The binder covered a face of the host cell division inhibitor Icd-like protein made of strands and their adjoining loops, where arginines and aromatic rings lay beside a run of small, mostly polar residues. The binder was an antibody Fv, with VH and VL each numbered sequentially along its own chain.

Target sequence, possibly a single domain: MEWQHEVYRSVYVCGGVKIGAIYPPWHGTTQWRWRVWIASSTHPQNGRSESKEHAMRQVEGRFNAFLMTARLRPEGGVA

Starting Fv: VH: EVQLVESGGGLVQPGGSLRLSCAASGFTFSSYYMSWVRQAPGKGPEWVANIWPDGSTTHYVDSVKGRFTISRDNAKNSLYLQMNSLRAEDTAVYYCARKGDDDDSMGYWGQGTLVTVSS VL: DIQMTQSPSSLSASVGDRVTVTCRASEFIDDFLNWYQQKPGKAPKVLIYAADKLQSGVPSRFSGSGSGTDFTLTISSLQPEDFATYYCQQSIGNIYTFGQGTKLEIK

All structures and effects described here came from computation, and none was measured in an experiment. Each variant was built on and compared with the baseline, the best design up to that point, beginning with the starting Fv.

## Variant 1: VH Asp101Glu

VH Asp101Glu, in CDR-H3, came out far behind in the prediction. The edit kept the negative charge and added one methylene. Neither side chain had a stable contact with the target, so the contacts left the drop unexplained.

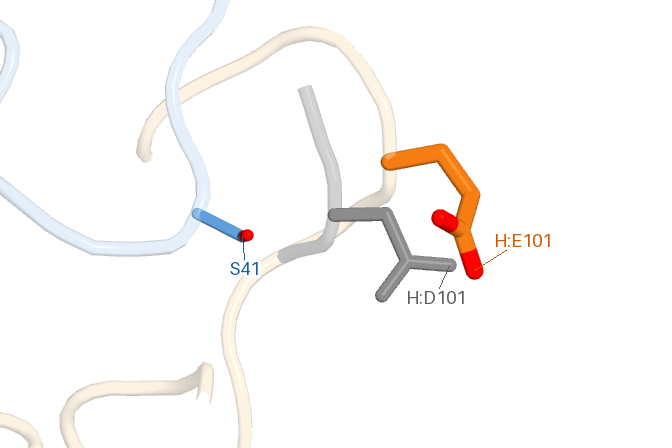
VH Asp101Glu near target Ser41, with the old side chain in gray, the new one in orange and the target in blue. These views use one predicted model apiece and draw its polar contacts as dashes; a bond that most other predictions lack is treated as absent in the text.

## Variant 2: VH Lys99Thr

VH Lys99Thr was expected to be a much weaker binder. The CDR-H3 lysine had only grazed target Ser40, Ser41 and Gln45, yet with threonine the Fv could not be placed reliably. The long, charged side chain may have mattered more than its light contacts suggested.

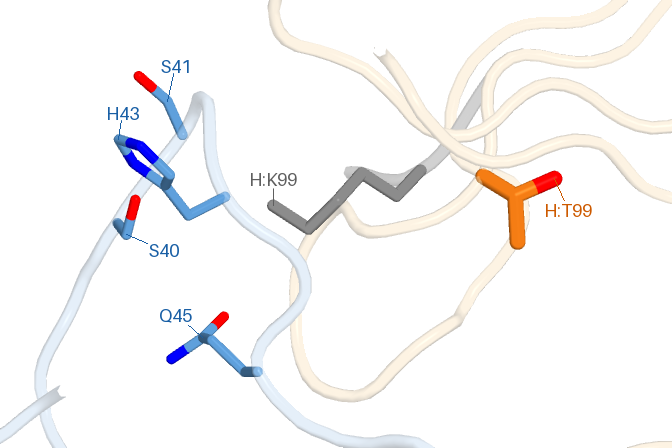
VH Lys99Thr, superimposed on the baseline pose, with target Ser40, Ser41, His43 and Gln45.

## Variant 3: VH Ser31Ala

The prediction for VH Ser31Ala was about level with the baseline, which was retained. Both residues rested against target Thr42 from CDR-H1, suggesting that the serine hydroxyl contributed little.

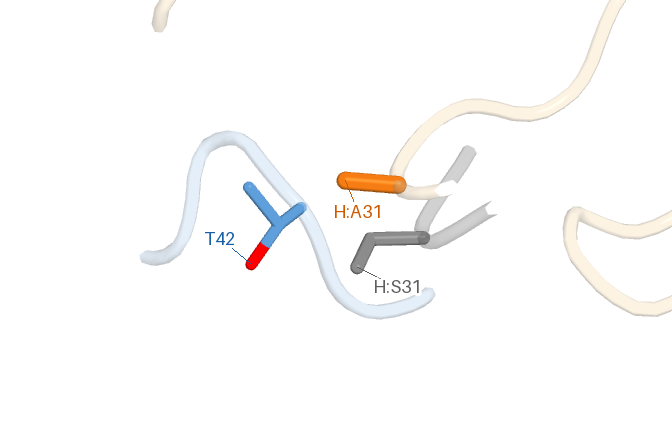
VH Ser31Ala beside target Thr42.

## Variant 4: VL Asp30Gln

VL Asp30Gln was predicted to diminish binding sharply. The CDR-L1 aspartate had formed salt bridges with target Arg9 and Arg35, hydrogen-bonded to Tyr23, and lain against Arg9 and Tyr23. Glutamine gave no dependable model of the complex, probably because a longer, neutral amide could not replace a carboxylate between two arginines.

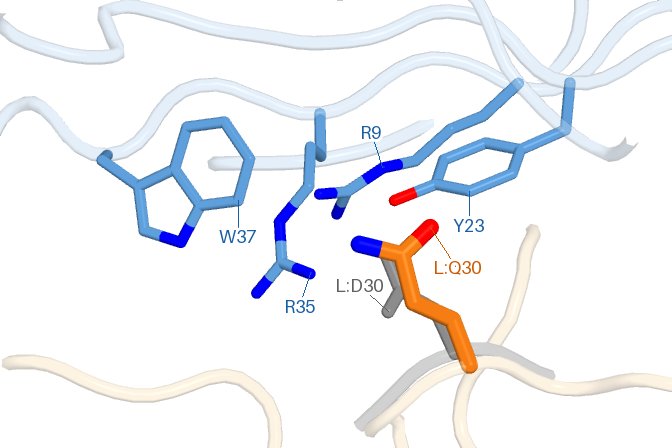
VL Asp30Gln, overlaid on the baseline pose, with target Arg9, Tyr23, Arg35 and Trp37.

## Variant 5: VH Tyr32Val

VH Tyr32Val was expected to hurt badly. The CDR-H1 tyrosine had leaned on target Ser41, whereas valine kept no consistent contact. The small, branched side chain apparently fell short of a loop that the ring could reach.

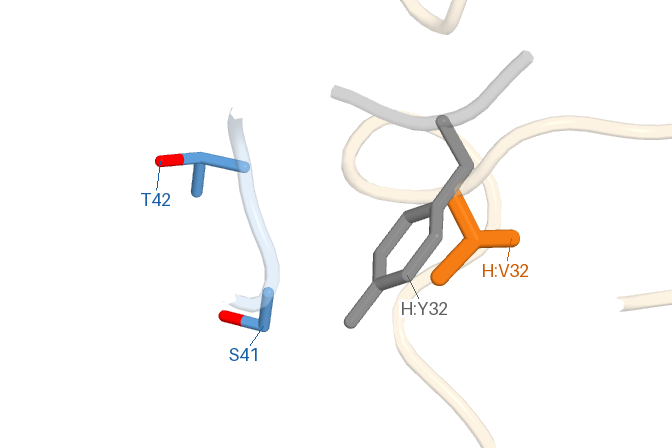
VH Tyr32Val with target Ser41 and Thr42.

## Variant 6: VH Ser31Tyr/Tyr33Phe/His59Glu/Asp101Glu

VH Ser31Tyr/Tyr33Phe/His59Glu/Asp101Glu came out ahead in the prediction and became the baseline. In CDR-H2, Glu59 formed a salt bridge with target Arg48 where histidine had made no lasting contact, and the VL Gly93 backbone gained a hydrogen bond to the same arginine. In this model, VH position 31 traded its contact with target Thr42 for a brush with Ser41, position 33 lost its contact with Pro44, and Glu101 still had no partner.

The new charge pair was a plausible source of the gain, but no edit could be credited individually. Asp101Glu, unfavorable alone, was at least tolerated in this company.

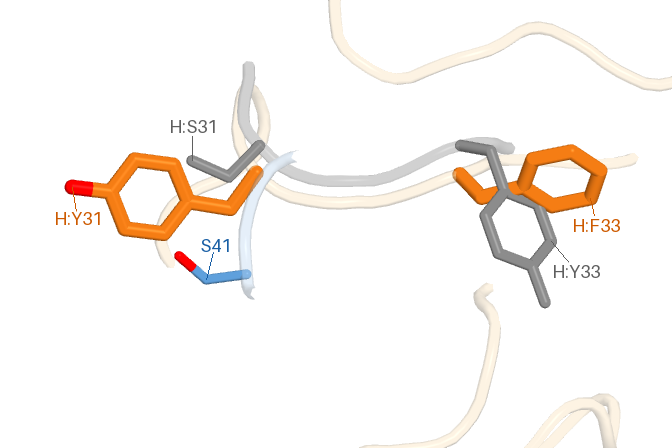
VH Ser31Tyr/Tyr33Phe near target Ser41, with the earlier binder superimposed on the new pose.

## Variant 7: VL Tyr96Phe

VL Tyr96Phe, in CDR-L3, was predicted to boost binding and was carried forward. Neither ring held a contact with the target, so any benefit of removing the hydroxyl was presumably indirect. In models of this new baseline, VH Tyr31 lay against target Thr42 and VH Phe33 against Pro44.

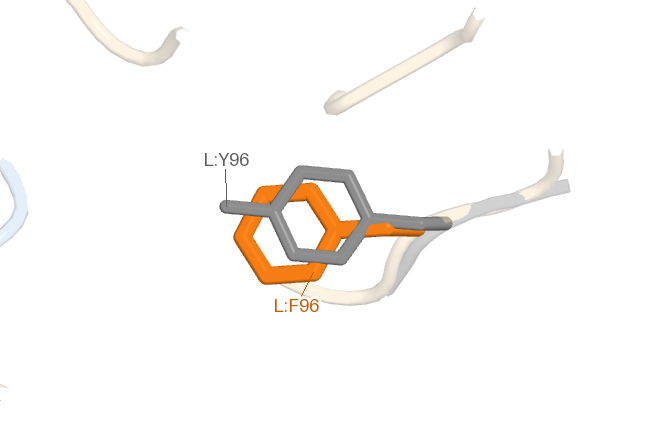
VL Tyr96Phe, with no target residue near enough to be drawn.

## Variant 8: VL Ile29Met

VL Ile29Met came out behind in the prediction. Methionine pressed against target Trp26, which the CDR-L1 isoleucine had only skimmed, and VL Asn94 gained hydrogen bonds to target Asn46. However, the backbone of VL Phe28 lost its hydrogen bond to Trp26. The longer side chain may have shifted the loop, costing more than the extra packing returned.

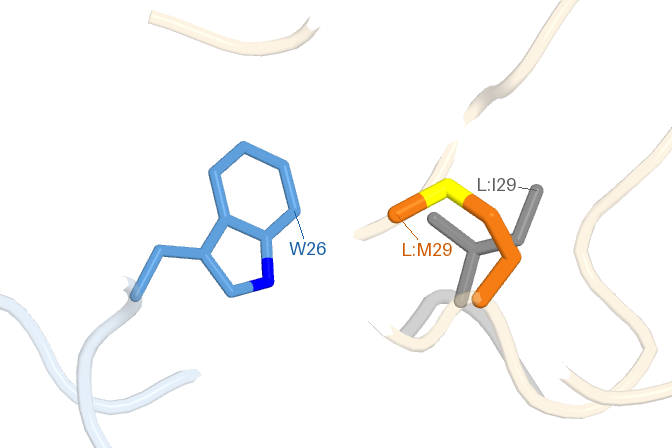
VL Ile29Met next to target Trp26.

## Variant 9: VL Glu27Asp

With VL Glu27Asp, the Fv was expected to be a far weaker binder. The shorter CDR-L1 acid still touched target Trp26 but lost the hydrogen bond to the His27 backbone, probably for lack of reach. Across the interface, VH Tyr32 came away from target Ser41 and Thr42, and VH Phe33 lost its backbone hydrogen bond with Thr42. New bonds from VL Asn94 to target Asn46 did not appear to compensate.

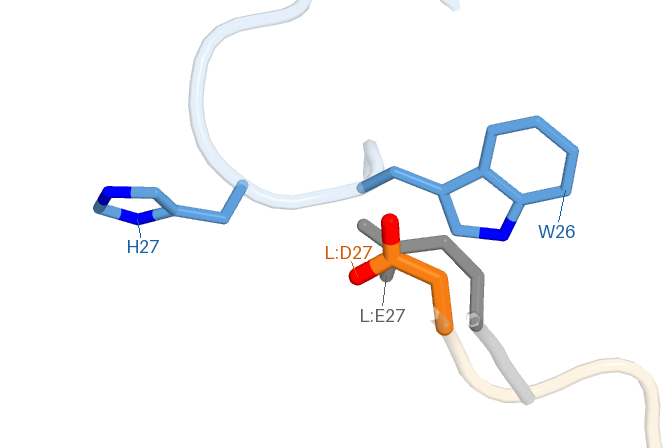
VL Glu27Asp with target Trp26 and His27.

## Variant 10: VH Tyr31His/Phe33Leu and VL Asp30Asn/Asn94Leu

Together, VH Tyr31His/Phe33Leu and VL Asp30Asn/Asn94Leu were predicted to diminish binding greatly. The Fv took a different pose. VH His31 met target Gln31 instead of Thr42, and VH Leu33 lost the contacts with Thr42 and Pro44. VL Asn30 hydrogen-bonded to target Asn64 in place of the links to Arg9, Arg35 and Tyr23, while VL Leu94 left Asn46 to lie along Thr42, His43 and Pro44.

Losing the charge at VL position 30 fitted the result for glutamine there, though the four edits could not be separated.

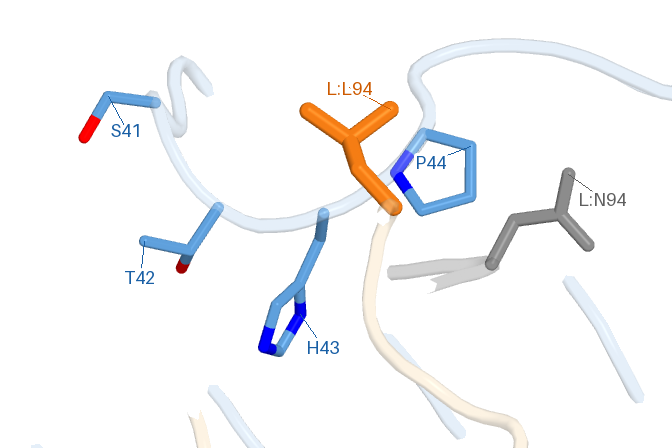
VL Asn94Leu with target Ser41, Thr42, His43 and Pro44, the earlier binder overlaid on the new pose.

## Variant 11: VH Phe33Tyr/Ser56Gly/Glu59His and VL Ser91Asn

The combination of VH Phe33Tyr/Ser56Gly/Glu59His and VL Ser91Asn was expected to hurt. Restoring VH His59 removed the salt bridge with target Arg48. VH Tyr33 stayed on target Pro44 but lacked the backbone bond with Thr42, and VH Lys99 lost its hold on Ser40, Ser41 and His43. VH position 56 remained out of contact, and VL position 91 still only grazed target Asn46. The lost bridge and looser grip on the loop were likely contributors, but no single edit could be blamed.

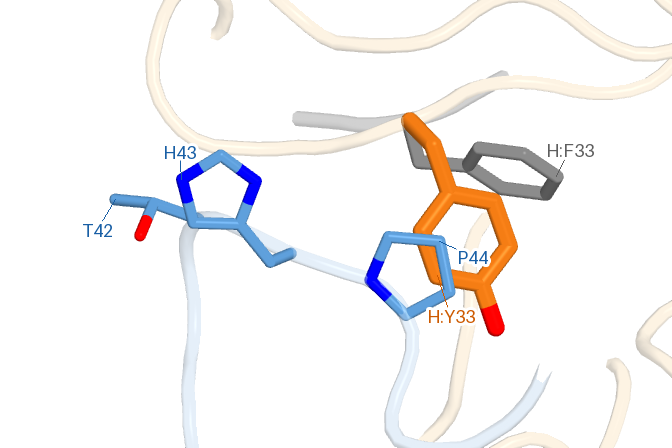
VH Phe33Tyr beside target Thr42, His43 and Pro44.

## Variant 12: VL Asp31Ala

VL Asp31Ala fell well behind the baseline in the prediction. Alanine gave up this CDR-L1 position's salt bridge with target Arg35. Neighboring VL Asp30 also lost its bridge to Arg35, and VL Phe32 lost contact with target Asn46, despite small gains at VL Glu27 and Asn94. The two aspartates seemed to hold the arginine as a pair.

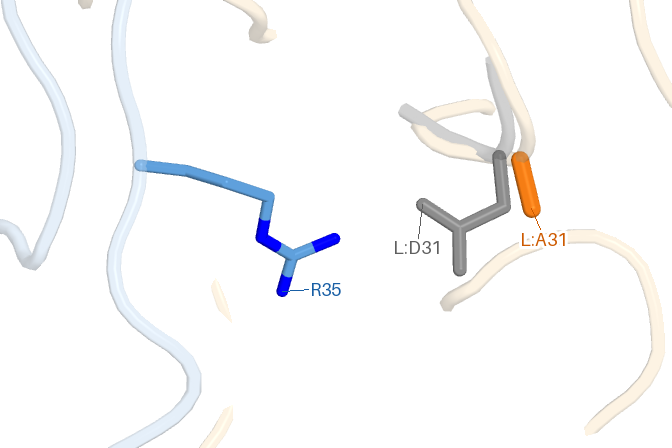
VL Asp31Ala and target Arg35.

## Variant 13: VL Ser91Thr

VL Ser91Thr was expected neither to help nor to hurt, and was not kept. Like serine, threonine made only glancing contact with target Asn46 from CDR-L3. VL Asn94 again gained hydrogen bonds to Asn46, with no evident benefit.

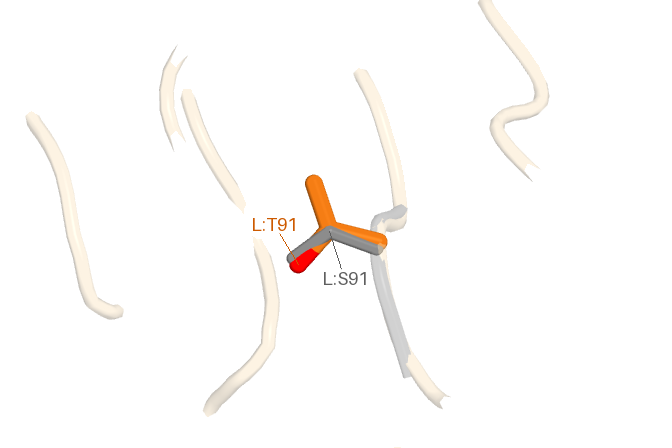
VL Ser91Thr, with no target residue close enough to show.

## Variant 14: VH Tyr31Phe

VH Tyr31Phe left predicted binding essentially unchanged, so tyrosine stayed. Both rings sat against target Thr42. As with serine and alanine earlier, a hydroxyl at this position seemed dispensable.

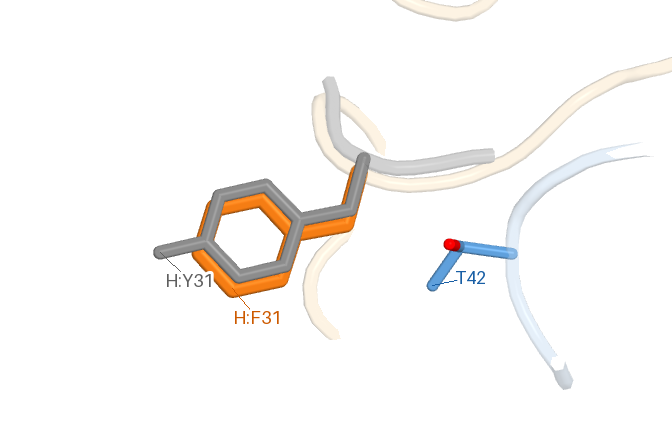
VH Tyr31Phe against target Thr42.

## Variant 15: VL Ser91Asn

On its own, VL Ser91Asn was expected to be a stronger binder, and it became the baseline. Asparagine still only brushed target Asn46, but VH Asp104 gained packing against target Pro44 and a hydrogen bond to the Gln45 backbone. VH Asp102 lost contact with target Ala39, and VL Glu27 lost its bond to the His27 backbone.

The amide may have acted by repositioning the adjacent CDR-H3. The result also pointed to the VH edits, or the combination, as the cause of the decline in variant 11.

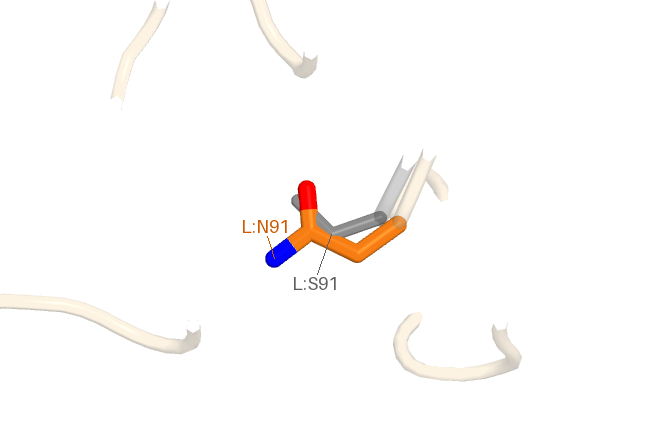
VL Ser91Asn, with no target residue within drawing range.

## Variant 16: VH Tyr32Phe

VH Tyr32Phe roughly tied with the baseline in the prediction and was not adopted. Phenylalanine preserved the packing against target Ser41 and Thr42. Taken with the valine result, this suggested that the ring mattered and its hydroxyl did not.

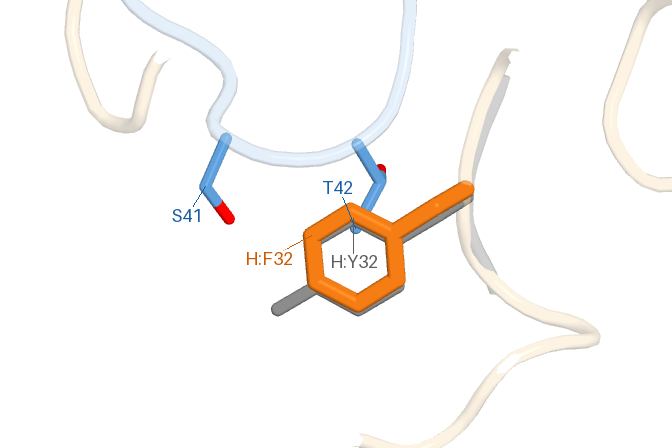
VH Tyr32Phe alongside target Ser41 and Thr42.

## Variant 17: VL Asp30Pro

A large loss of binding was predicted for VL Asp30Pro. Proline still touched target Tyr23, but could form neither the hydrogen bond to it nor the salt bridges with Arg9 and Arg35. VL Phe28 and Ile92 also came off Tyr23, while VH Asp102 and Asp103 picked up contacts with target Ala39 and Gln45. The missing carboxylate was again the likeliest cause, perhaps compounded by proline's rigid backbone.

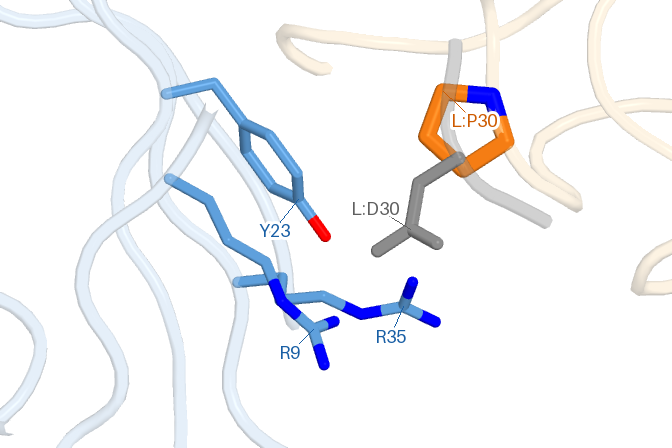
VL Asp30Pro with target Arg9, Tyr23 and Arg35.

## The resulting design

Variant 15 was the best design overall, carrying VH Ser31Tyr/Tyr33Phe/His59Glu/Asp101Glu and VL Ser91Asn/Tyr96Phe. It came out far ahead of the starting Fv in the prediction, with a confidently modelled interface.

Final Fv: VH: EVQLVESGGGLVQPGGSLRLSCAASGFTFSYYFMSWVRQAPGKGPEWVANIWPDGSTTEYVDSVKGRFTISRDNAKNSLYLQMNSLRAEDTAVYYCARKGEDDDSMGYWGQGTLVTVSS VL: DIQMTQSPSSLSASVGDRVTVTCRASEFIDDFLNWYQQKPGKAPKVLIYAADKLQSGVPSRFSGSGSGTDFTLTISSLQPEDFATYYCQQNIGNIFTFGQGTKLEIK

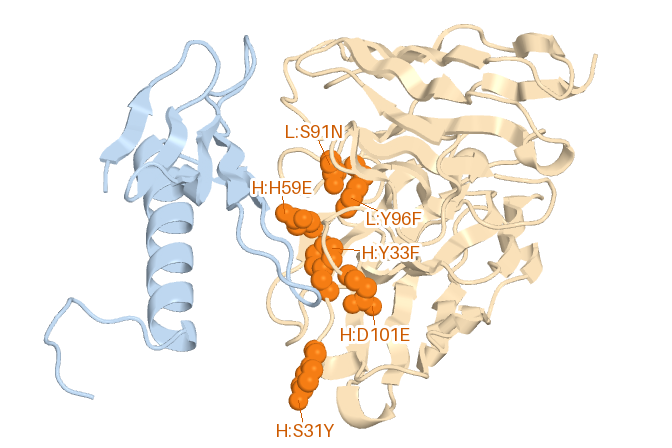
The whole final complex, with the target in pale blue, the binder in pale orange and the side chains that differ from the start as orange spheres.

## What the target wanted from a binder

The predictions favored acids facing the target's arginines: VL Asp30 for Arg9 and Arg35, VL Asp31 for Arg35, and VH Glu59 for Arg48, although the last was never tested alone. Around them, VL Phe28, Phe32 and Ile92 supplied hydrophobic packing against target Tyr23, and VL Ile2, Glu27 and Ile92 covered Trp26. VL Gly93 and Asn94 offered backbone hydrogen bonds to target Asn46.

Along the target loop from Ser40 to Gln45, the models favored an aromatic ring at VH position 32 and lysine at VH position 99, with VH Phe33 and Asp104 adding hydrogen bonds. VH position 31 was more permissive. At the margins, VL Asn91 and Phe96 were preferred despite little or no direct contact.

The predictions argued against neutralizing either CDR-L1 aspartate, shortening VL Glu27, VH Tyr32 or VH Lys99, and placing methionine at VL position 29. Extra contacts did little for a design that gave up established ones.